# Designing a minibinder for ribosomal protein L7AE

The target is L7AE, a large-subunit ribosomal protein from Bacillota. Its binding site is a mostly helical surface formed by stretches near both ends of the chain.

Target sequence: MSSYLNLLGLAIRANKVSLGEETIVHDIRTKQATLVLIANDASSNTKKKLTDKCKSYGIPYKIVDSREEISQAIGKKNRVAVAIKDEGFTKKFLQLIND

Starting binder, 86 residues: SNPNDSPAVRRRKRRLRRFLLRNYSPDQIERLALRFFRGEIDEIVRILREKFGVKTKKELTEWLLAAFDVFEELLEEIRRARRAAQ

Predicted complex (target, then binder):
Amino acid sequence: MSSYLNLLGLAIRANKVSLGEETIVHDIRTKQATLVLIANDASSNTKKKLTDKCKSYGIPYKIVDSREEISQAIGKKNRVAVAIKDEGFTKKFLQLIND
Amino acid sequence: SNPNDSPAVRRRKRRLRRFLLRNYSPDQIERLALRFFRGEIDEIVRILREKFGVKTKKELTEWLLAAFDVFEELLEEIRRARRAAQ
């Protein structure tokens, strides 16, 4: 499992992750989200909606692994996106993903 | 370790690394690390609160990120040592 997926498991346990499209959009709009990770197999509509929102509110985003890999890392089913709600976690995610 | 770490981050990593190496065998550290990476963090949180005086959620986040790095480093060192012994 990639290092960022291990970190995602930690972030969910530390209560620093939001799940669900409506919650994620809310957290983008309120700038509580500090990074959005989007599955590479999310639908074109979902990718467009989330990336447009991130751009509008100045929130960074990354297209990452599949929904299965993200979902498995967080112990959930069929999750195509997550919002990170912590600057410390975000810095570490960006280091691991950009590495 | 990360050369761009702040002095505070470096101190947290050093203290946690020293604690783990003094109190646990390599096999025990590996088991702790694997549980930690699976999200089974209750034991590490307990250690952080009881042995390192971590009180606030902000402090806990900083220490968990340090623990993530320390466990990655120690796990690699342990596995490398085992390969060299084969």
């Amino acid at each position: 499992m990639s290092s960022y997926l291990n970190l995602l498991g930690l972030a969910i346990r530390a209560n620093k992750v939001s799940l669900g499209e409506e919650t994620i959009v809310h957290d983008i709009r309120t700038k509580q989200a500090t990074l959005v990770l989007i599955a590479n197999d999310a639908s074109s509509n979902t990718k467009k909606k989330l990336t447009d929102k991130c751009k509008s509110y100045g929130i960074p985003y990354k297209i990452v692994d599949s929904r299965e890999e993200i979902s498995q890392a967080i112990g959930k089913k069929n999750r195509v996106a997550v919002a990170i709600k912590d600057e410390g976690f975000t810095k570490k995610f960006l280091q691991l993903i950009n590495d | 370790s990360n050369p761009n770490d702040s002095p505070a981050v470096r101190r947290r990593k050093r203290r946690l690394r020293r604690f783990l190496l003094r109190n646990y065998s390599p096999d025990q550290i590996e088991r702790l690390a694997l549980r930690f990476f699976r999200g089974e963090i209750d034991e590490i949180v307990r250690i952080l609160r009881e042995k390192f005086g971590v009180k606030t959620k902000k402090e806990l986040t900083e220490w968990l990120l340090a623990a993530f790095d320390v466990f990655e480093e120690l796990l690699e060192e342990i596995r490398r040592a085992r390969r060299a012994a084969q």

All structures and outcomes here are computed, not measured, and real binding may differ. Each variant edits the parent, meaning the best design so far. Residues belong to the binder unless marked as the target's.

## Variant 1

Q: D42 in helix 3 forms a salt bridge with target R13, and L64 in helix 4 rests against target L10. How does D42→R + L64→V affect the favourability of binding?

A: It is predicted to go down. Neither new residue keeps a steady contact. Arginine probably repels target R13 and valine may be too short, though their effects cannot be separated.

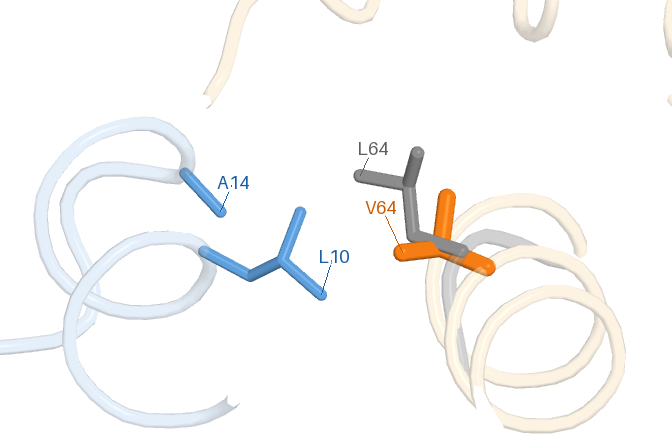
L64→V beside target L10 and A14, with the old side chain gray, the new one orange and target residues blue. Here and below, any dashes link polar atoms that lie close in one sampled model; the description keeps to bonds found in a majority of the models.

## Variant 2

Q: F36 in helix 2 touches target L10, and I41 in helix 3 touches target R13. Does F36→Y + I41→V damage binding?

A: It does; predicted binding suffers. Y36 keeps its contact, but V41 leaves target R13 and only grazes target L10. Looser packing or the added hydroxyl could be responsible.

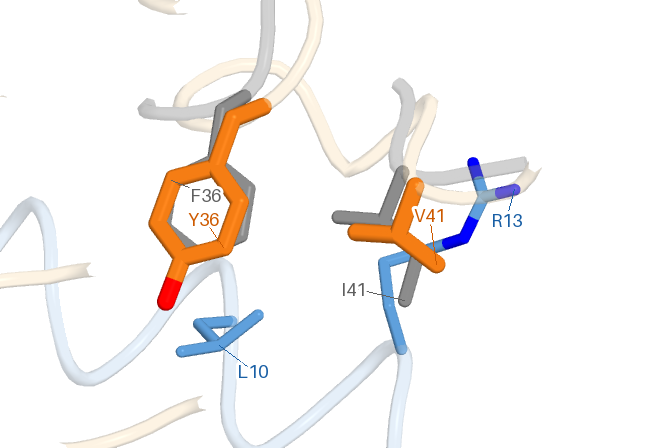
I41→V and F36→Y with target L10 and R13.

## Variant 3

Q: Loop residue N4 has no steady contact, the loop backbone at G39 hydrogen-bonds to target R13, and E72 in helix 4 hydrogen-bonds to target S3. What is the effect of N4→D + G39→A + E72→M?

A: Positive, as modelled, and this becomes the parent. A39 keeps the backbone bond and nestles against target G9 and R13. D4 and M72 merely brush target K91 and S3, respectively, while F68 loses target K92. The new methyl group may fill a small gap, but no edit is isolated.

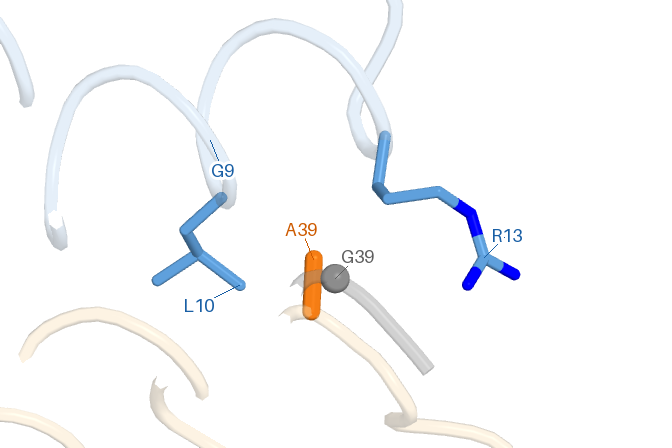
G39→A with target G9, L10 and R13.

## Variant 4

Q: A39 meets target G9 and R13, I44 in helix 3 has no steady contact, and F68 in helix 4 lies among target N6, L7, L10 and L96. Which binds more strongly, A39→G + I44→V + F68→H or the parent?

A: The parent, by a wide predicted margin. The variant cannot be placed reliably on the target. Polar histidine may suit the leucine-rich patch poorly, though the other edits could contribute.

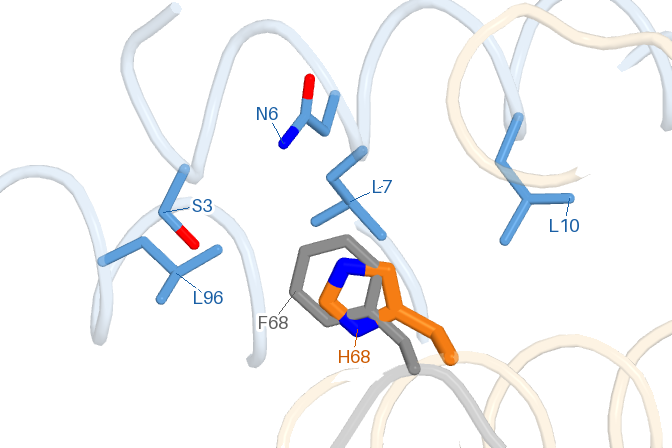
F68→H with target N6, L7, L10 and L96.

## Variant 5

Q: D4 grazes target K91, F37 in helix 2 leans on target N6, and F68 covers the target's leucines. How does D4→A + F37→M + F68→Q affect the favourability of binding?

A: It is predicted to fall sharply, and no dependable bound arrangement emerges. Removing both aromatic rings plausibly sacrifices too much packing surface.

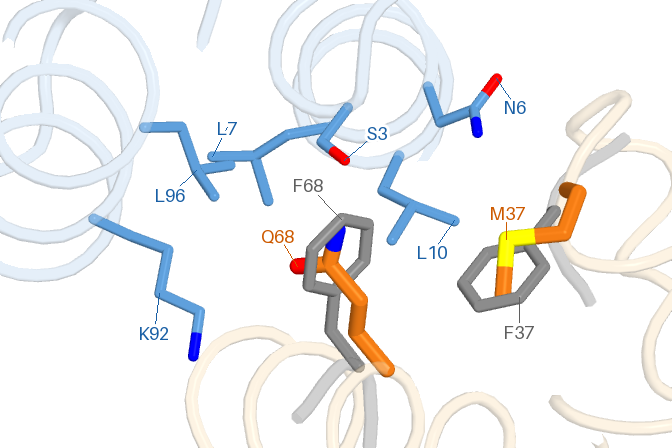
F68→Q and F37→M with target N6, L7, L10 and L96.

## Variant 6

Q: F37 touches target N6, I41 now touches target L10 and R13, and F68 occupies the leucine patch. Does F37→L + I41→V + F68→L damage binding?

A: It does; modelled binding suffers badly, leaving the binder's position uncertain. All the replacements are hydrophobic but smaller, which suggests that size and shape matter too.

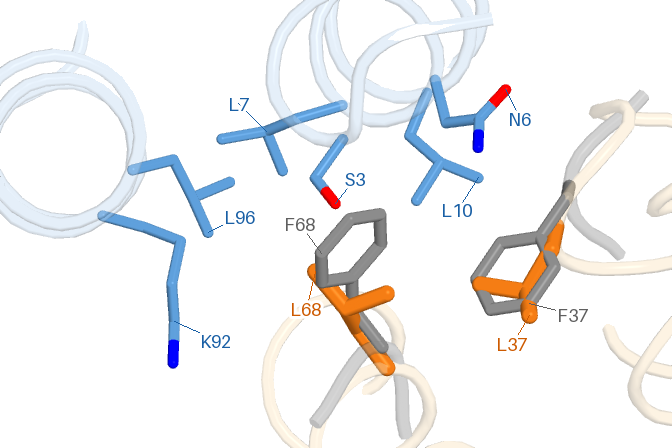
F68→L and F37→L with target N6, L7, L10 and L96.

## Variant 7

Q: F68 contacts target N6, L7, L10 and L96. What is the effect of F68→T alone?

A: Strongly negative in the prediction, with no convincing complex. This isolates position 68: small, polar threonine probably cannot cover the leucines as the phenyl ring does.

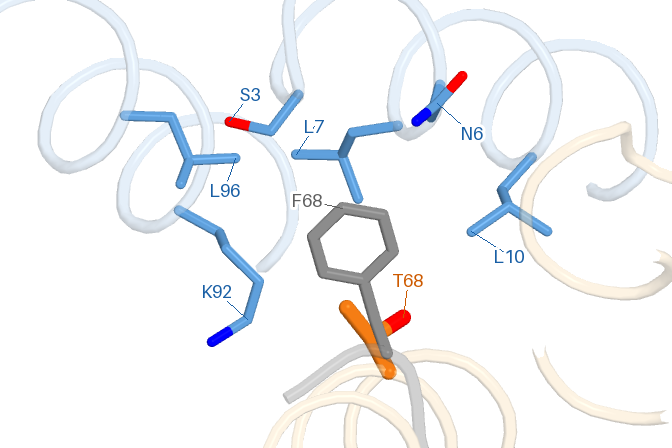
F68→T with target N6, L7, L10 and L96.

## Variant 8

Q: D27 in helix 2 has no steady contact, A39 meets target G9 and R13, and M72 brushes target S3. How does D27→G + A39→G + M72→E rank against the parent?

A: The parent is expected to bind more strongly. E72 regains its hydrogen bond to target S3 and F68 regains target K92, but G39 keeps only its backbone bond. This fits a useful role for alanine's methyl group, although G27 could also destabilise its helix.

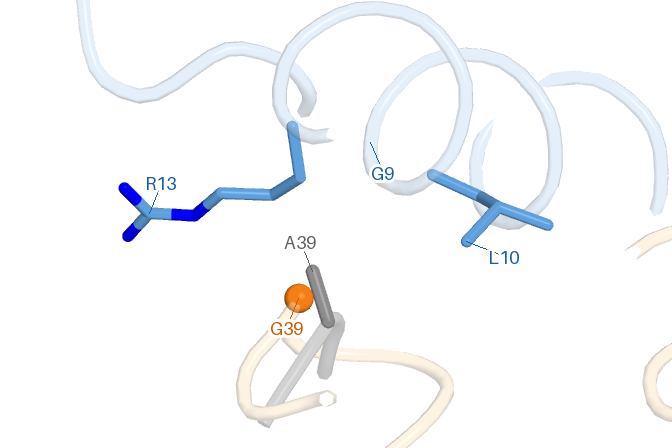
A39→G with target G9, L10 and R13.

## Variant 9

Q: Loop residue N2 skims target Q95, A39 sits against target G9 and R13, and F68 covers the leucine patch. How does N2→Q + A39→E + F68→I affect the favourability of binding?

A: It goes down in the model, and the binder shifts. Q2 has no steady contact, E39 keeps only the backbone bond, and I68 meets target L7, L10, F89 and K92. The I41 contacts and D42 salt bridge disappear. Meanwhile, F36 and F37 gain backbone bonds to target R13 and F37 reaches target L10, perhaps compensating in part.

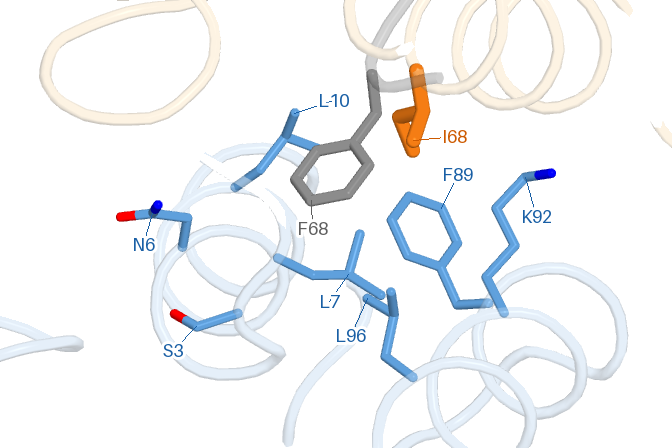
F68→I with target L7, L10, F89 and K92.

## Variant 10

Q: A39 fits against target G9 and R13, with a backbone bond to the latter. Does A39→I damage binding?

A: It does; predicted binding suffers greatly. I39 touches target G9, L10 and R13, but the backbone bond is gone and I41 loses target L10. The branched side chain probably crowds the loop out of position.

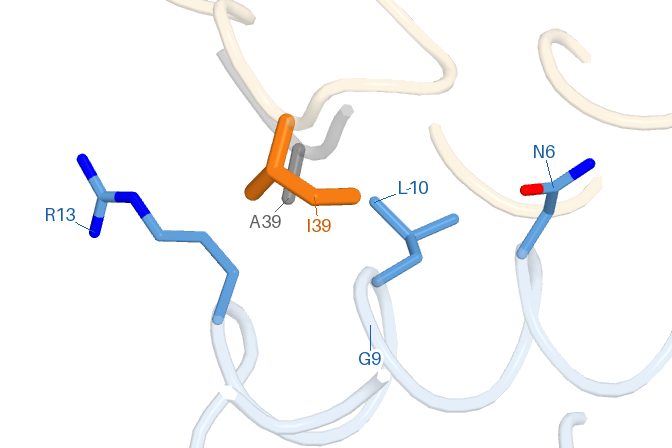
A39→I with target N6, G9, L10 and R13.

## Variant 11

Q: Along helix 4, L64 touches target L10, F68 covers the leucine patch, and D69 forms a salt bridge with target K92. What is the effect of L64→V + F68→S + D69→W?

A: Very negative, as computed. No trustworthy placement is found, plausibly because hydrophobic bulk and a charge partner vanish together.

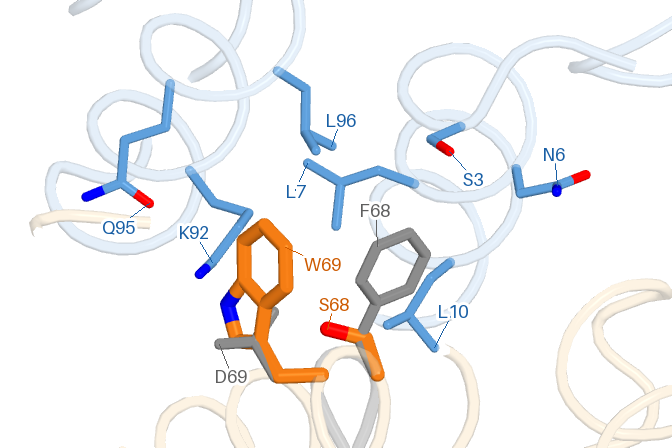
F68→S and D69→W, with the variant laid onto the parent's pose, near target L7, L10, K92 and L96.

## Variant 12

Q: F37 contacts target N6, I41 contacts target L10 and R13, and T61 in helix 4 contacts target F89. Which binds more strongly, F37→Y + I41→E + T61→H or the parent?

A: The parent is predicted to be far stronger. The variant's position is unresolved, so contacts cannot identify the cause. A charge beside target L10 and crowding at target F89 are both possibilities.

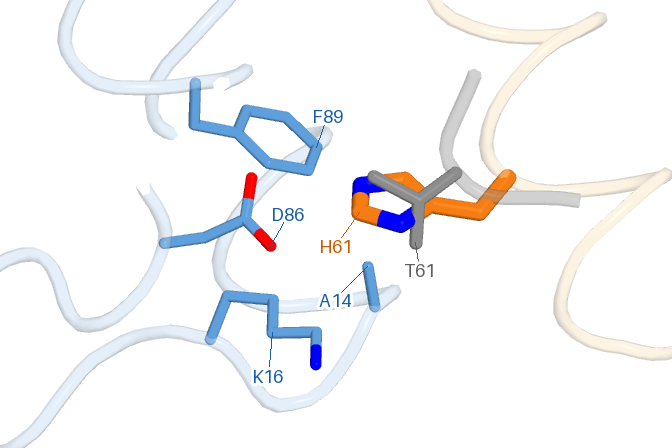
T61→H with target A14, K16, D86 and F89.

## Variant 13

Q: K57 in helix 4 has no steady contact with the target. How does K57→E affect the favourability of binding?

A: It is predicted to go up, and this becomes the parent. E57 forms a salt bridge with K16 in a target loop. Reversing the charge likely turns an unhelpful neighbour into an attractive one.

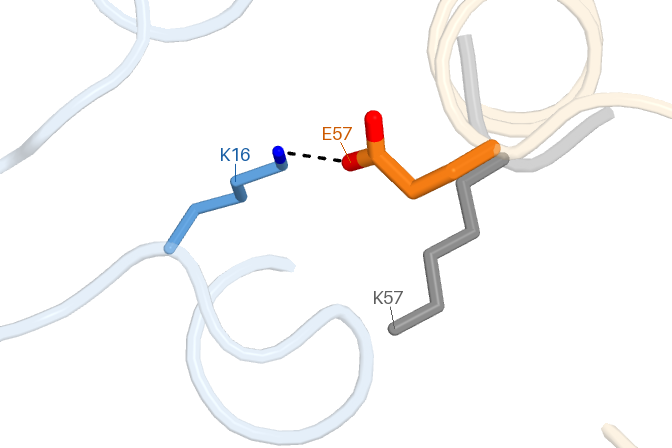
K57→E with target K16.

## Variant 14

Q: V9 in helix 1 makes no lasting contact with the target. Does V9→T damage binding?

A: It doesn't; predicted binding is about the same, and the parent stays. T9 also lacks a steady contact, which probably explains why its hydroxyl matters little.

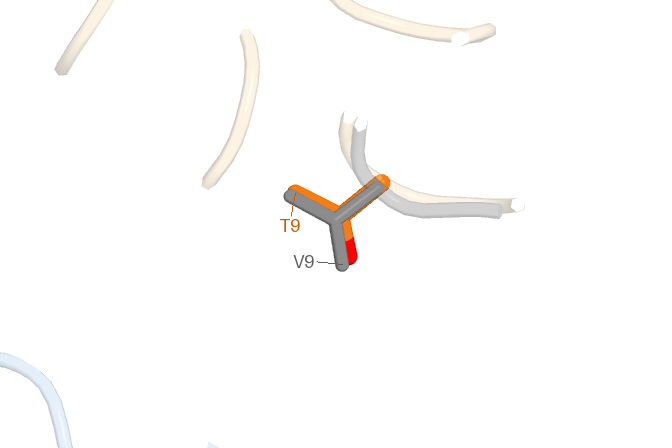
V9→T, with no target residue close enough to draw.

## Variant 15

Q: F68 sits among target N6, L7, L10 and L96. What is the effect of F68→Y?

A: Negative, as modelled. Y68 keeps the leucines and trades target N6 for target K92. Binder K13 no longer lies near the like charge of target K92, but any relief is insufficient. The hydroxyl may be costly to accommodate in this nonpolar patch.

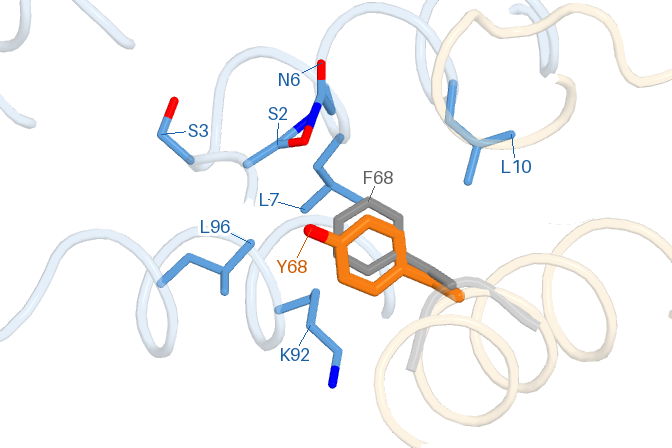
F68→Y with target N6, L7, L10, K92 and L96.

## Variant 16

Q: F68 occupies the leucine patch while D69 pairs with target K92. How does F68→W + D69→Q rank against the parent?

A: The parent is expected to bind far more strongly. W68 adds contacts with target S3 and K92 and a hydrogen bond to target N6, and K13 no longer neighbours target K92. However, Q69 touches that target lysine without a salt bridge, and I41 loses target L10. Those losses, or strain from the larger ring, may outweigh the gains.

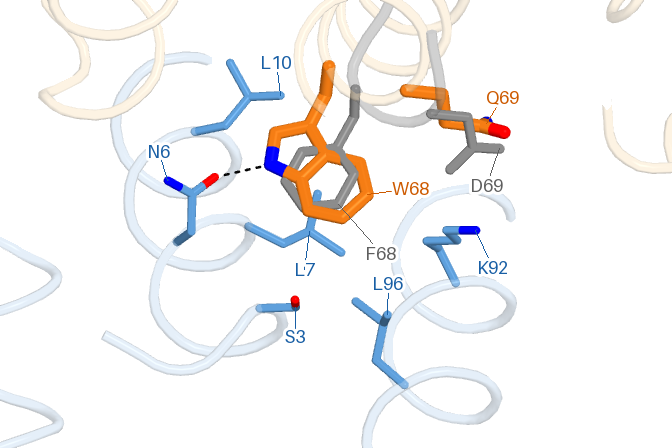
F68→W and D69→Q with target S3, N6, L10 and K92.

## Variant 17

Q: F37 rests on target N6, and D69 pairs with target K92. How does F37→S + D69→W affect the favourability of binding?

A: It drops steeply in the model, and the binder sits differently. S37 scarcely reaches target N6, while W69 lies against target G88. Losing both the phenyl ring and the salt bridge may undo the original orientation.

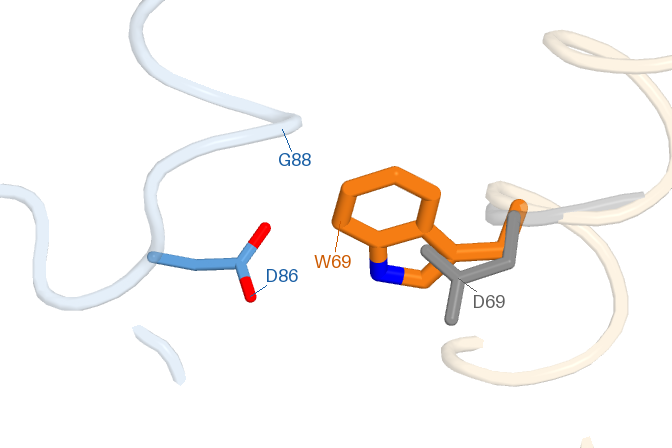
D69→W near target D86 and G88, with the old binder laid onto the new pose.

## Variant 18

Q: L65 in helix 4 lies against target G88 and F89. Does L65→I damage binding?

A: It doesn't; computed binding holds roughly steady, and the parent is kept. I65 makes the same contacts, suggesting that this spot accepts either branching pattern.

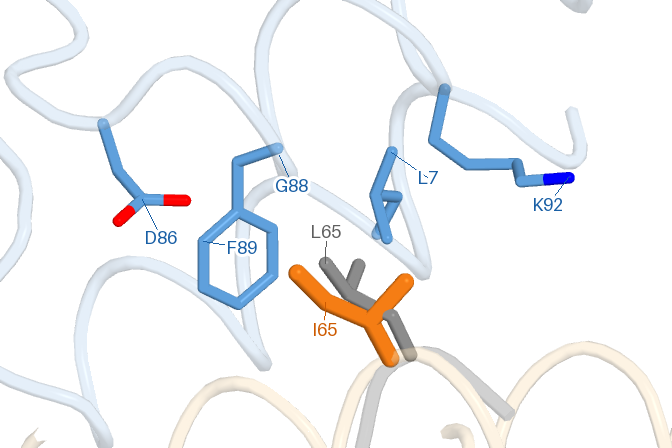
L65→I with target G88 and F89.

## Variant 19

Q: D42 forms a salt bridge with target R13, and E57 forms one with target K16. What is the effect of D42→E + E57→D?

A: Positive, by prediction, and both edits are kept. Both bridges persist as one side chain lengthens and the other shortens. Their geometry may improve, but the unchanged pairings do not explain the gain or show which edit supplies it.

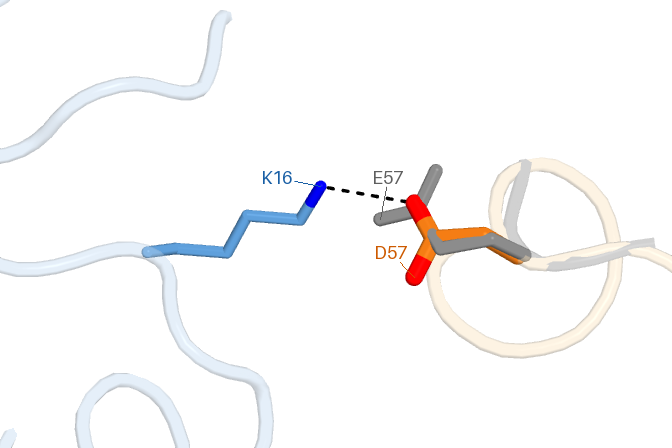
E57→D with target K16.

## What this target wants from a binder

Variant 19 is the best design, predicted to bind far better than the start in a confidently modelled complex. Relative to the start, it carries N4→D + G39→A + D42→E + K57→D + E72→M.

Final sequence: SNPDDSPAVRRRKRRLRRFLLRNYSPDQIERLALRFFRAEIEEIVRILREKFGVKTDKELTEWLLAAFDVFMELLEEIRRARRAAQ

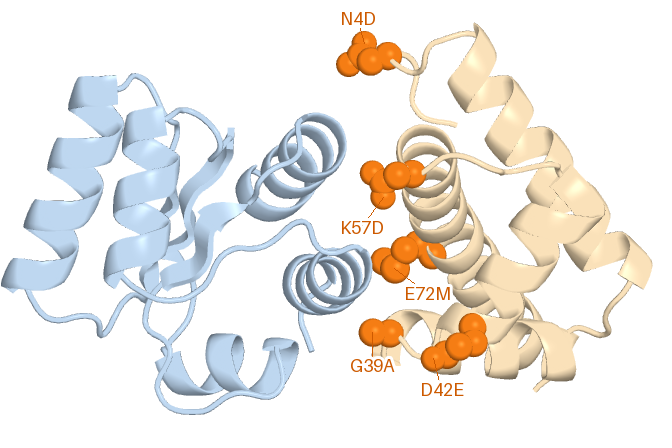
The final complex, with the target pale blue, the binder pale orange and side chains that differ from the start as orange spheres.

The predictions favour a hydrophobic centre with phenylalanine at 68, against target L7, L10 and L96. Every variant replacing it fares worse, although only threonine and tyrosine are tested alone. Around it, F36, I41 and L64 cover target L10, F37 meets target N6, and T61 and L65 meet target F89. Position 65 accepts isoleucine about as well as leucine.

At 39 they favour alanine, which touches target G9 and R13 while preserving the backbone hydrogen bond. They also favour acids opposite the target's basic residues: E42 for target R13, D57 for target K16 and D69 for target K92. Only at 57 is the benefit of an acid isolated.

The predictions argue against isoleucine's bulk at 39 and polar groups at 68. Less directly, since the evidence comes from combined edits, they discourage shrinking the surrounding hydrophobic residues or giving up salt bridges, even in exchange for new contacts.